Client: The target is the type II toxin-antitoxin system HicB family antitoxin from a Chloroflexota bacterium: MNPQHYSMLIQWDDEDNIYIVSIPELKLKTHGKTYDEAVKNALEVIELWLEVATSDGRPIPPPQKYVA

The starting nanobody, numbered sequentially along its chain, is: DVQLVESGGGVVQPGGSLRLSCVASGYILLFFRLGWYRQAPGKEREKVAHILSSGYTNYADSAKGRFTISRDESKNTVYLQMNSLRPEDTAAYYCRAEGLTEDDDYWGQGTLVTVSS

A model of the two together, with the target as the first chain:
Amino acid sequence: MNPQHYSMLIQWDDEDNIYIVSIPELKLKTHGKTYDEAVKNALEVIELWLEVATSDGRPIPPPQKYVA
Amino acid sequence: DVQLVESGGGVVQPGGSLRLSCVASGYILLFFRLGWYRQAPGKEREKVAHILSSGYTNYADSAKGRFTISRDESKNTVYLQMNSLRPEDTAAYYCRAEGLTEDDDYWGQGTLVTVSS
Repeated sequence: MNPQHYSMLIQWDDEDNIYIVSIPELKLKTHGKTYDEAVKNALEVIELWLEVATSDGRPIPPPQKYVA
Repeated sequence: DVQLVESGGGVVQPGGSLRLSCVASGYILLFFRLGWYRQAPGKEREKVAHILSSGYTNYADSAKGRFTISRDESKNTVYLQMNSLRPEDTAAYYCRAEGLTEDDDYWGQGTLVTVSS
């Protein structure tokens, strides 16, 4: 499963002055001070989640793909 | 399963200090945000402070300069050091843990803080 195929919703959070990244297929979230850091952290969280899910034999939700 | 147990509440005089503790049992190692909230009688629950997994902290205006949130990762514990307490700080204080998944949202049962002479 390619972590870069999962969806990301990146939103600015005025409360903490950070970007919140949500990954809806996996119901994950993380954050970063910049757009680049937020995306990087999101990919790391996805990789960790996929590693744990594979190790535990849990079903892995597929990435949502663009449909025109 | 994650269970949160708060402690450290009590009765204190104005100007006093208390240190609240929240011990997490289970696997909170993949947290997104840990925080303290409070609810006074007849009021809505409000945020007091939170700490992100990156270490960034945020405080409500009413807590700034008087309260400090911190955590001890080795003990799965988050703290709220409350100084210069005022009668308006009287409330039940609740610990909240939000994990990396949106389904990981846990609350403690609360610890009571009473500030009165």

Consultant: Every structure and outcome here reflects a computer prediction of the interface, not a laboratory measurement.

Client: What does Tyr56Met do in the binder's CDR2?

Consultant: It is predicted to be neutral, so the starting design remains the current lead. Tyrosine rests against target His31 and Lys33, while methionine keeps Lys33 and exchanges His31 for Ile18, apparently an even trade.

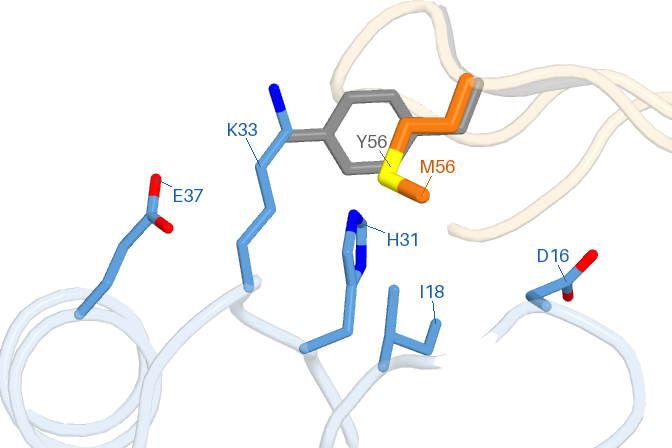
Tyr56Met is shown with the old side chain gray, the new one orange, and target residues, including Ile18, His31 and Lys33, blue. The close-ups each come from a single predicted structure, whose polar contacts are dashed; the text counts only contacts that most of the models share.

Client: And Leu100Phe, in CDR3?

Consultant: The calculation has no real preference, and leucine stays. Both residues touch target Val45 and form a backbone-to-backbone hydrogen bond with target Lys29, so the ring adds no new partner.

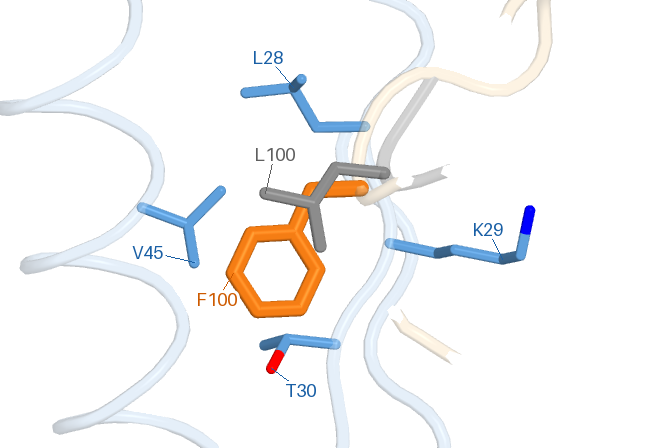
Leu100Phe is shown with target Lys29 and Val45.

Client: What about Leu100Ser?

Consultant: This swap is predicted to bind better and becomes the current lead. Serine gives up target Val45 but keeps the backbone bond and adds another hydrogen bond to target Lys29's backbone. Binder Gly99 also bonds to that lysine, while binder Leu29 and Leu30 pick up target Trp49 and Val45, respectively. A small polar residue may let the loop settle against the target's strand.

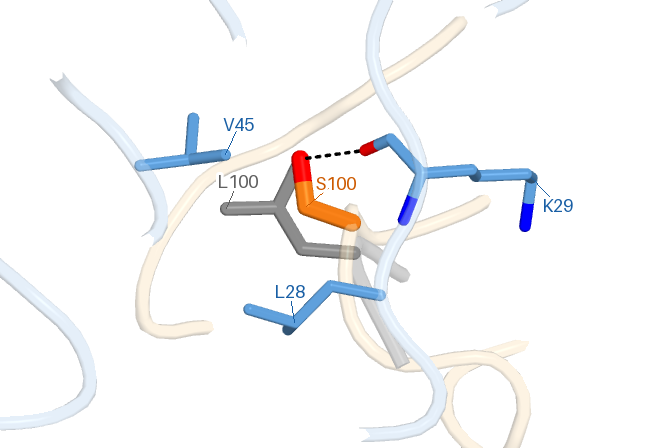
Leu100Ser appears beside target Leu28, Lys29 and Val45.

Client: How does Asn58Ser fare in CDR2?

Consultant: It is favored by the calculation and joins Ser100 in the current lead. Asparagine bonds to the backbone of target Glu15, whereas serine bonds to target Asp16. A short hydroxyl side chain plausibly suits this acidic loop, although binder Leu29 loses target Trp49.

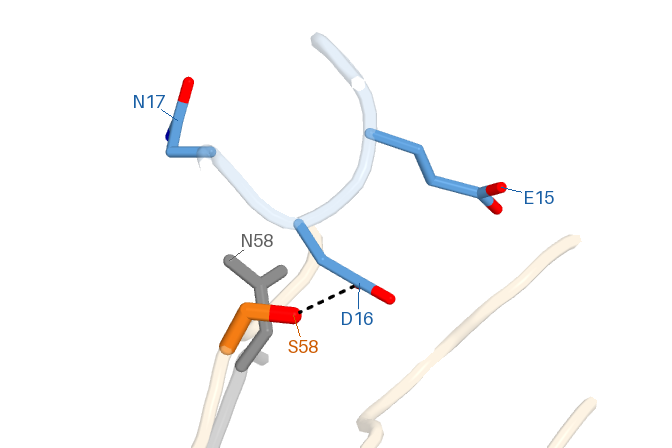
Asn58Ser is drawn with target Glu15, Asp16 and Asn17.

Client: What happens with Leu30Tyr, in CDR1?

Consultant: It is predicted to bind worse, so leucine is kept. Both side chains lie against Val45 and Leu48 on the target's helix, so the contacts don't explain the drop. Perhaps the larger ring fits less comfortably.

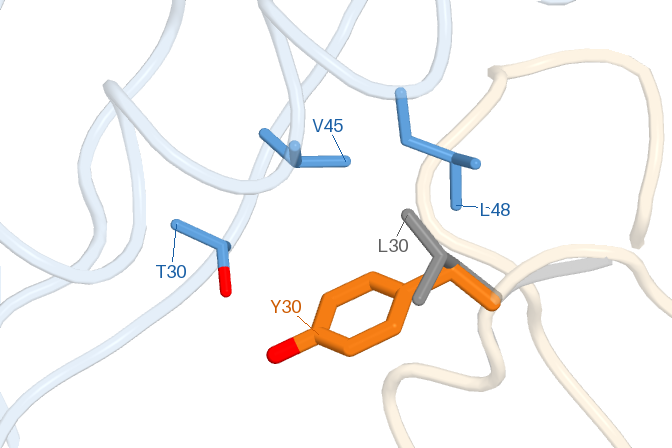
Leu30Tyr appears with target Thr30, Val45 and Leu48.

Client: And Arg33Leu, in the same loop?

Consultant: That step is strongly disfavored by the calculation and is dropped. Arginine forms a salt bridge with target Asp16, while leucine finds no lasting partner. Binder Lys47 also shifts its salt bridge from target Asp16 to Glu15. Leaving Asp16 without either positive partner probably costs more than a new bridge between binder Glu98 and target Lys29 repays.

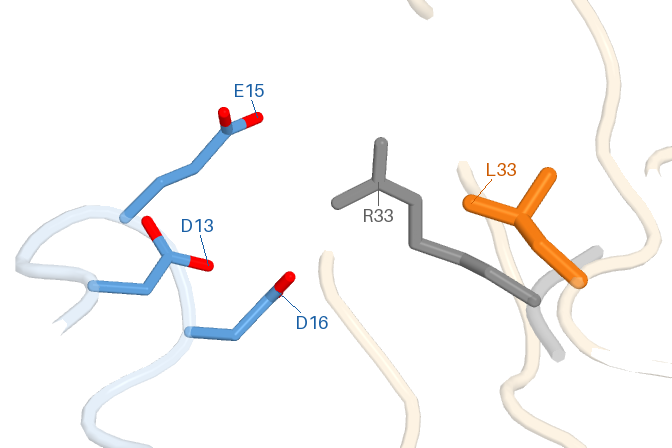
Arg33Leu is shown near target Asp13, Glu15 and Asp16.

Client: What does Gly99Trp do in CDR3?

Consultant: It is predicted to be very harmful, and glycine stays. Glycine's backbone hydrogen bond to target Lys29 gives way to a glancing contact, and binder Glu102 leaves target Lys27. The loop may need glycine's small size or flexibility to follow the strand.

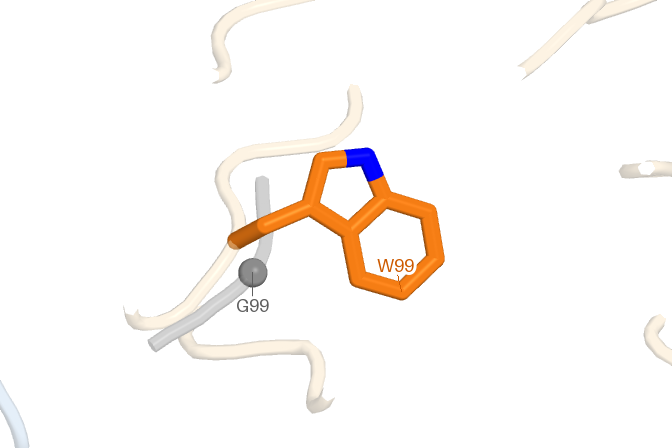
Gly99Trp is shown with no target residue near enough to draw.

Client: How about Leu52Phe, in CDR2?

Consultant: This one is predicted to be helpful and is carried forward. Phenylalanine retains leucine's contacts with target Ile18 and His31 and also reaches Asp16. Binder Tyr56 and Ser58 gain hydrogen bonds to the backbones of target Asn17 and Glu15, respectively, though binder Leu29 and His50 each lose a contact. The broad ring seems to seat CDR2 more snugly.

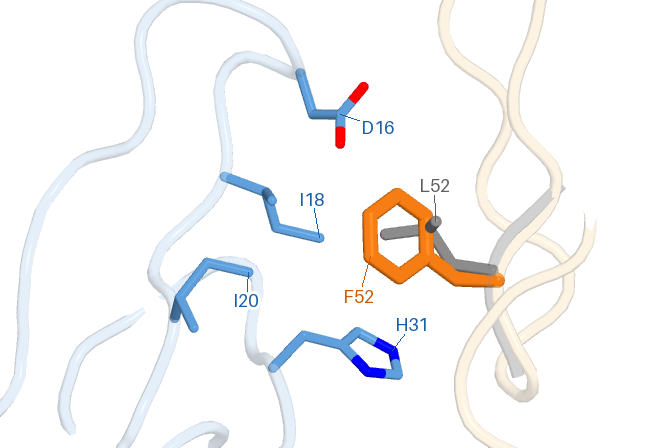
Leu52Phe is drawn among target Asp16, Ile18, Ile20 and His31.

Client: And Asp103Tyr, in CDR3?

Consultant: Predicted binding is about the same, so the current lead stands. Neither residue holds a steady contact with the target, which probably explains the indifference.

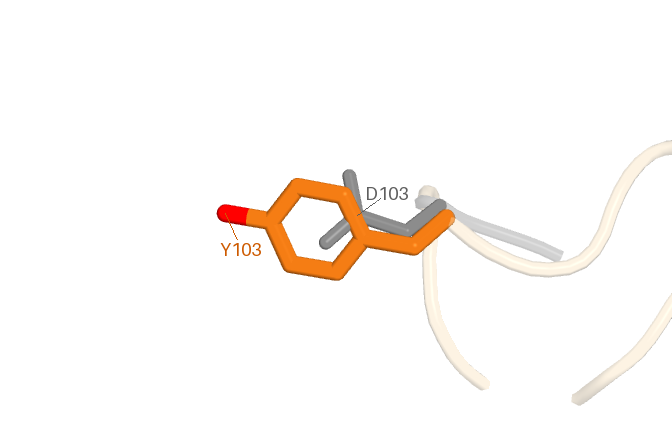
Asp103Tyr appears without target residues, as none lies close enough.

Client: What about Arg33Lys?

Consultant: It is predicted to be harmless, though arginine is retained. Lysine preserves the salt bridge to target Asp16, while binder Ser58 loses its bond to target Glu15. Set beside the leucine result, this suggests that positive charge is what counts here.

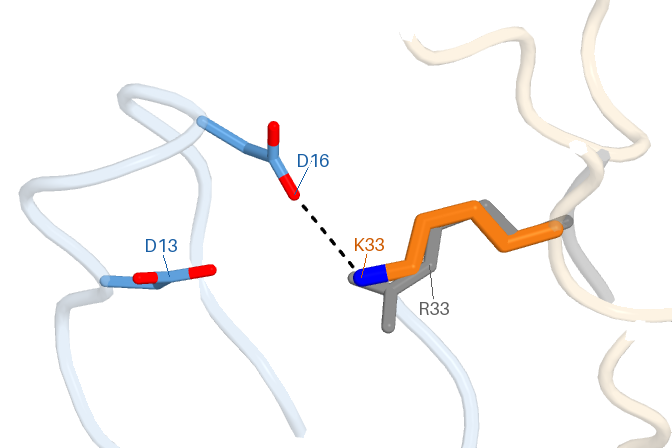
Arg33Lys is shown with target Asp13 and Asp16.

Client: How does Phe32Tyr turn out in CDR1?

Consultant: The calculation disfavors it, so phenylalanine stays. The original ring covers target Ile20, Lys29, Thr30 and His31, but tyrosine keeps only Lys29 and Thr30. Binder Leu29 and Leu30 also lose contacts with the target's helix. The added hydroxyl may be hard to accommodate, displacing the loop.

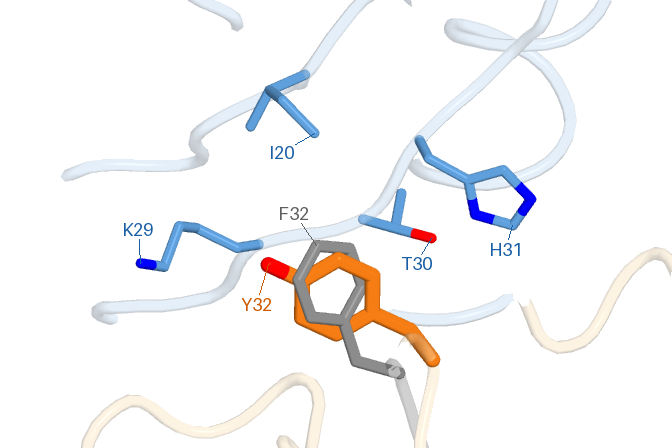
Phe32Tyr appears with target Ile20, Lys29, Thr30 and His31.

Client: What comes of Glu102Asp, in CDR3?

Consultant: It is predicted to be neutral and is not adopted. Glutamate leans on target Lys27, whereas the shorter aspartate forms a salt bridge with target Lys29, and binder Leu29 gains target Leu48. These changes appear to balance out.

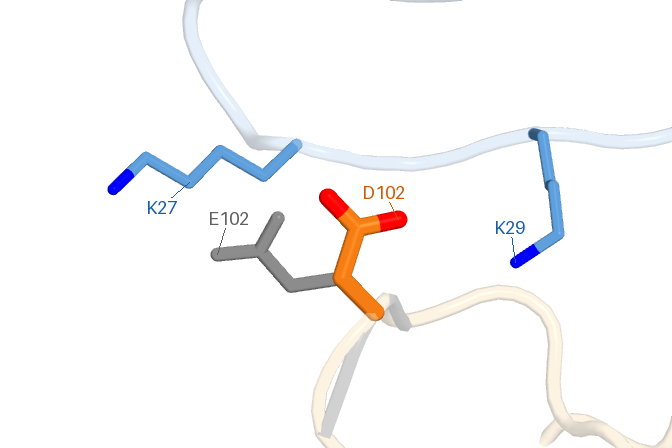
Glu102Asp is drawn with target Lys27 and Lys29.

Client: And Leu30Ser?

Consultant: This swap is predicted to be harmless, leaving the current lead unchanged. Leucine sits against target Leu48 and Trp49, while serine only grazes Val45 and Leu48. Binder Phe32, Gly99 and Thr101 each lose a contact, but binder Leu29 reaches target Leu48, perhaps compensating. Position 30 seems to tolerate shrinking better than growing to tyrosine.

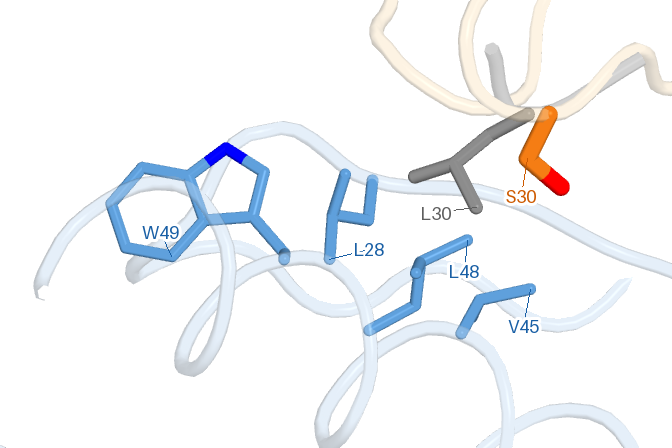
Leu30Ser is shown near target Val45, Leu48 and Trp49.

Client: What about its neighbor, Leu29His?

Consultant: The calculation rates it about level, and leucine stays. Either side chain touches target Val52, so that contact apparently doesn't require leucine. Binder Thr101 loses target Leu28 without evident cost.

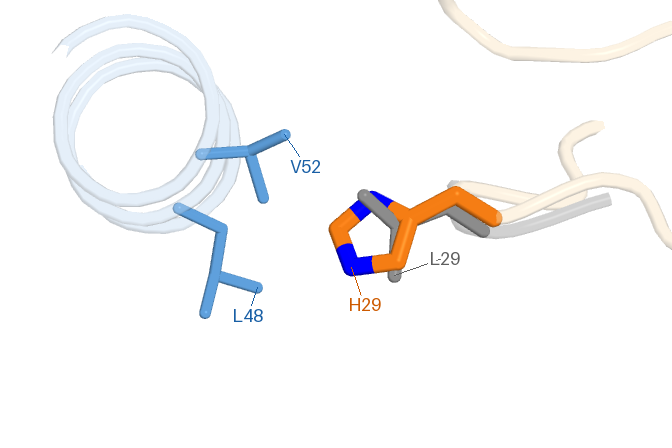
Leu29His appears beside target Leu48 and Val52.

Client: What does Glu98Asp do in CDR3?

Consultant: It is predicted to bind worse and is set aside. Glutamate only brushes target Lys29, while aspartate forms a salt bridge with it. Binder Ser58 loses its bond to target Glu15, but that also happens with the harmless Arg33Lys, so the contacts leave this result unexplained.

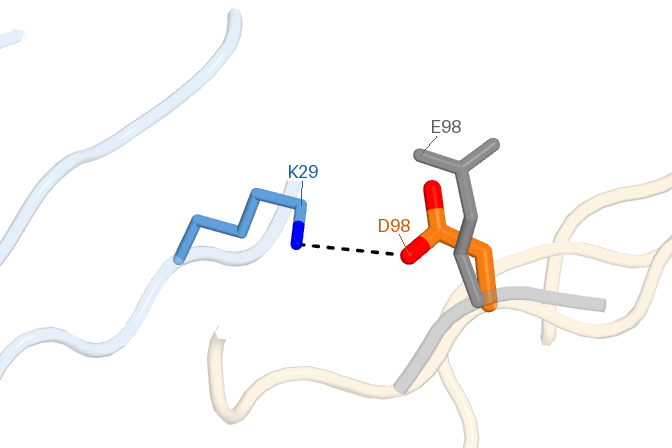
Glu98Asp is drawn with target Lys29.

Client: And Phe52Val?

Consultant: Predicted binding is far worse, so phenylalanine remains. Valine holds target His31 but loses Asp16 and Ile18, and binder Tyr56 loses its bonds to the backbones of target Asp16 and Asn17. Valine, leucine and phenylalanine fare progressively better here, suggesting that reach across this patch matters.

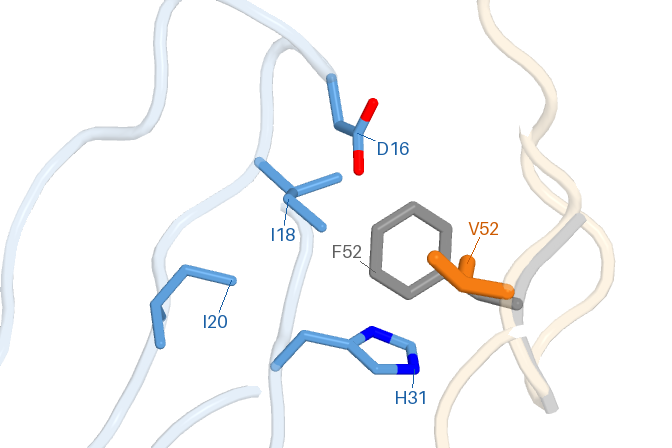
Phe52Val is shown among target Asp16, Ile18, Ile20 and His31.

Client: Which design comes out best overall?

Consultant: Leu52Phe/Asn58Ser/Leu100Ser is predicted to bind far better than the start, with a confidently modelled interface. Its sequence is: DVQLVESGGGVVQPGGSLRLSCVASGYILLFFRLGWYRQAPGKEREKVAHIFSSGYTSYADSAKGRFTISRDESKNTVYLQMNSLRPEDTAAYYCRAEGSTEDDDYWGQGTLVTVSS

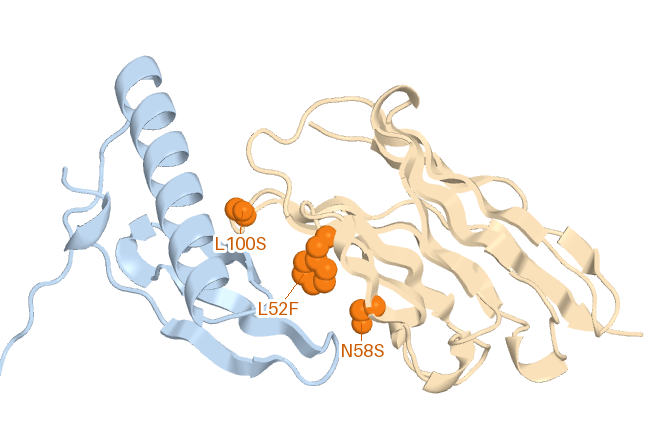
The whole final complex shows the target in pale blue, the binder in pale orange, and the side chains changed by Leu52Phe/Asn58Ser/Leu100Ser as orange spheres.

Client: What does this target want from a binder?

Consultant: Around target Glu15 and Asp16, the predictions favor positive charges and hydrogen-bond donors: arginine or lysine at binder position 33 and serine at 58, alongside framework Lys47 and CDR2 His50, neither of which is varied here. Over the target's strand surface at Ile18, Ile20 and His31, they favor phenylalanine at binder positions 32 and 52. Along target Lys29, they prefer the binder's small Gly99 and Ser100, which hydrogen-bond through their backbones. Binder Leu29 and Leu30 meet the target's helix but tolerate histidine and serine, respectively.

The calculation argues against an uncharged leucine at binder position 33, a short valine at 52, a bulky tryptophan at 99, and tyrosine at 30 or 32. It also prefers glutamate to aspartate at 98, a reminder that an extra salt bridge need not improve predicted binding.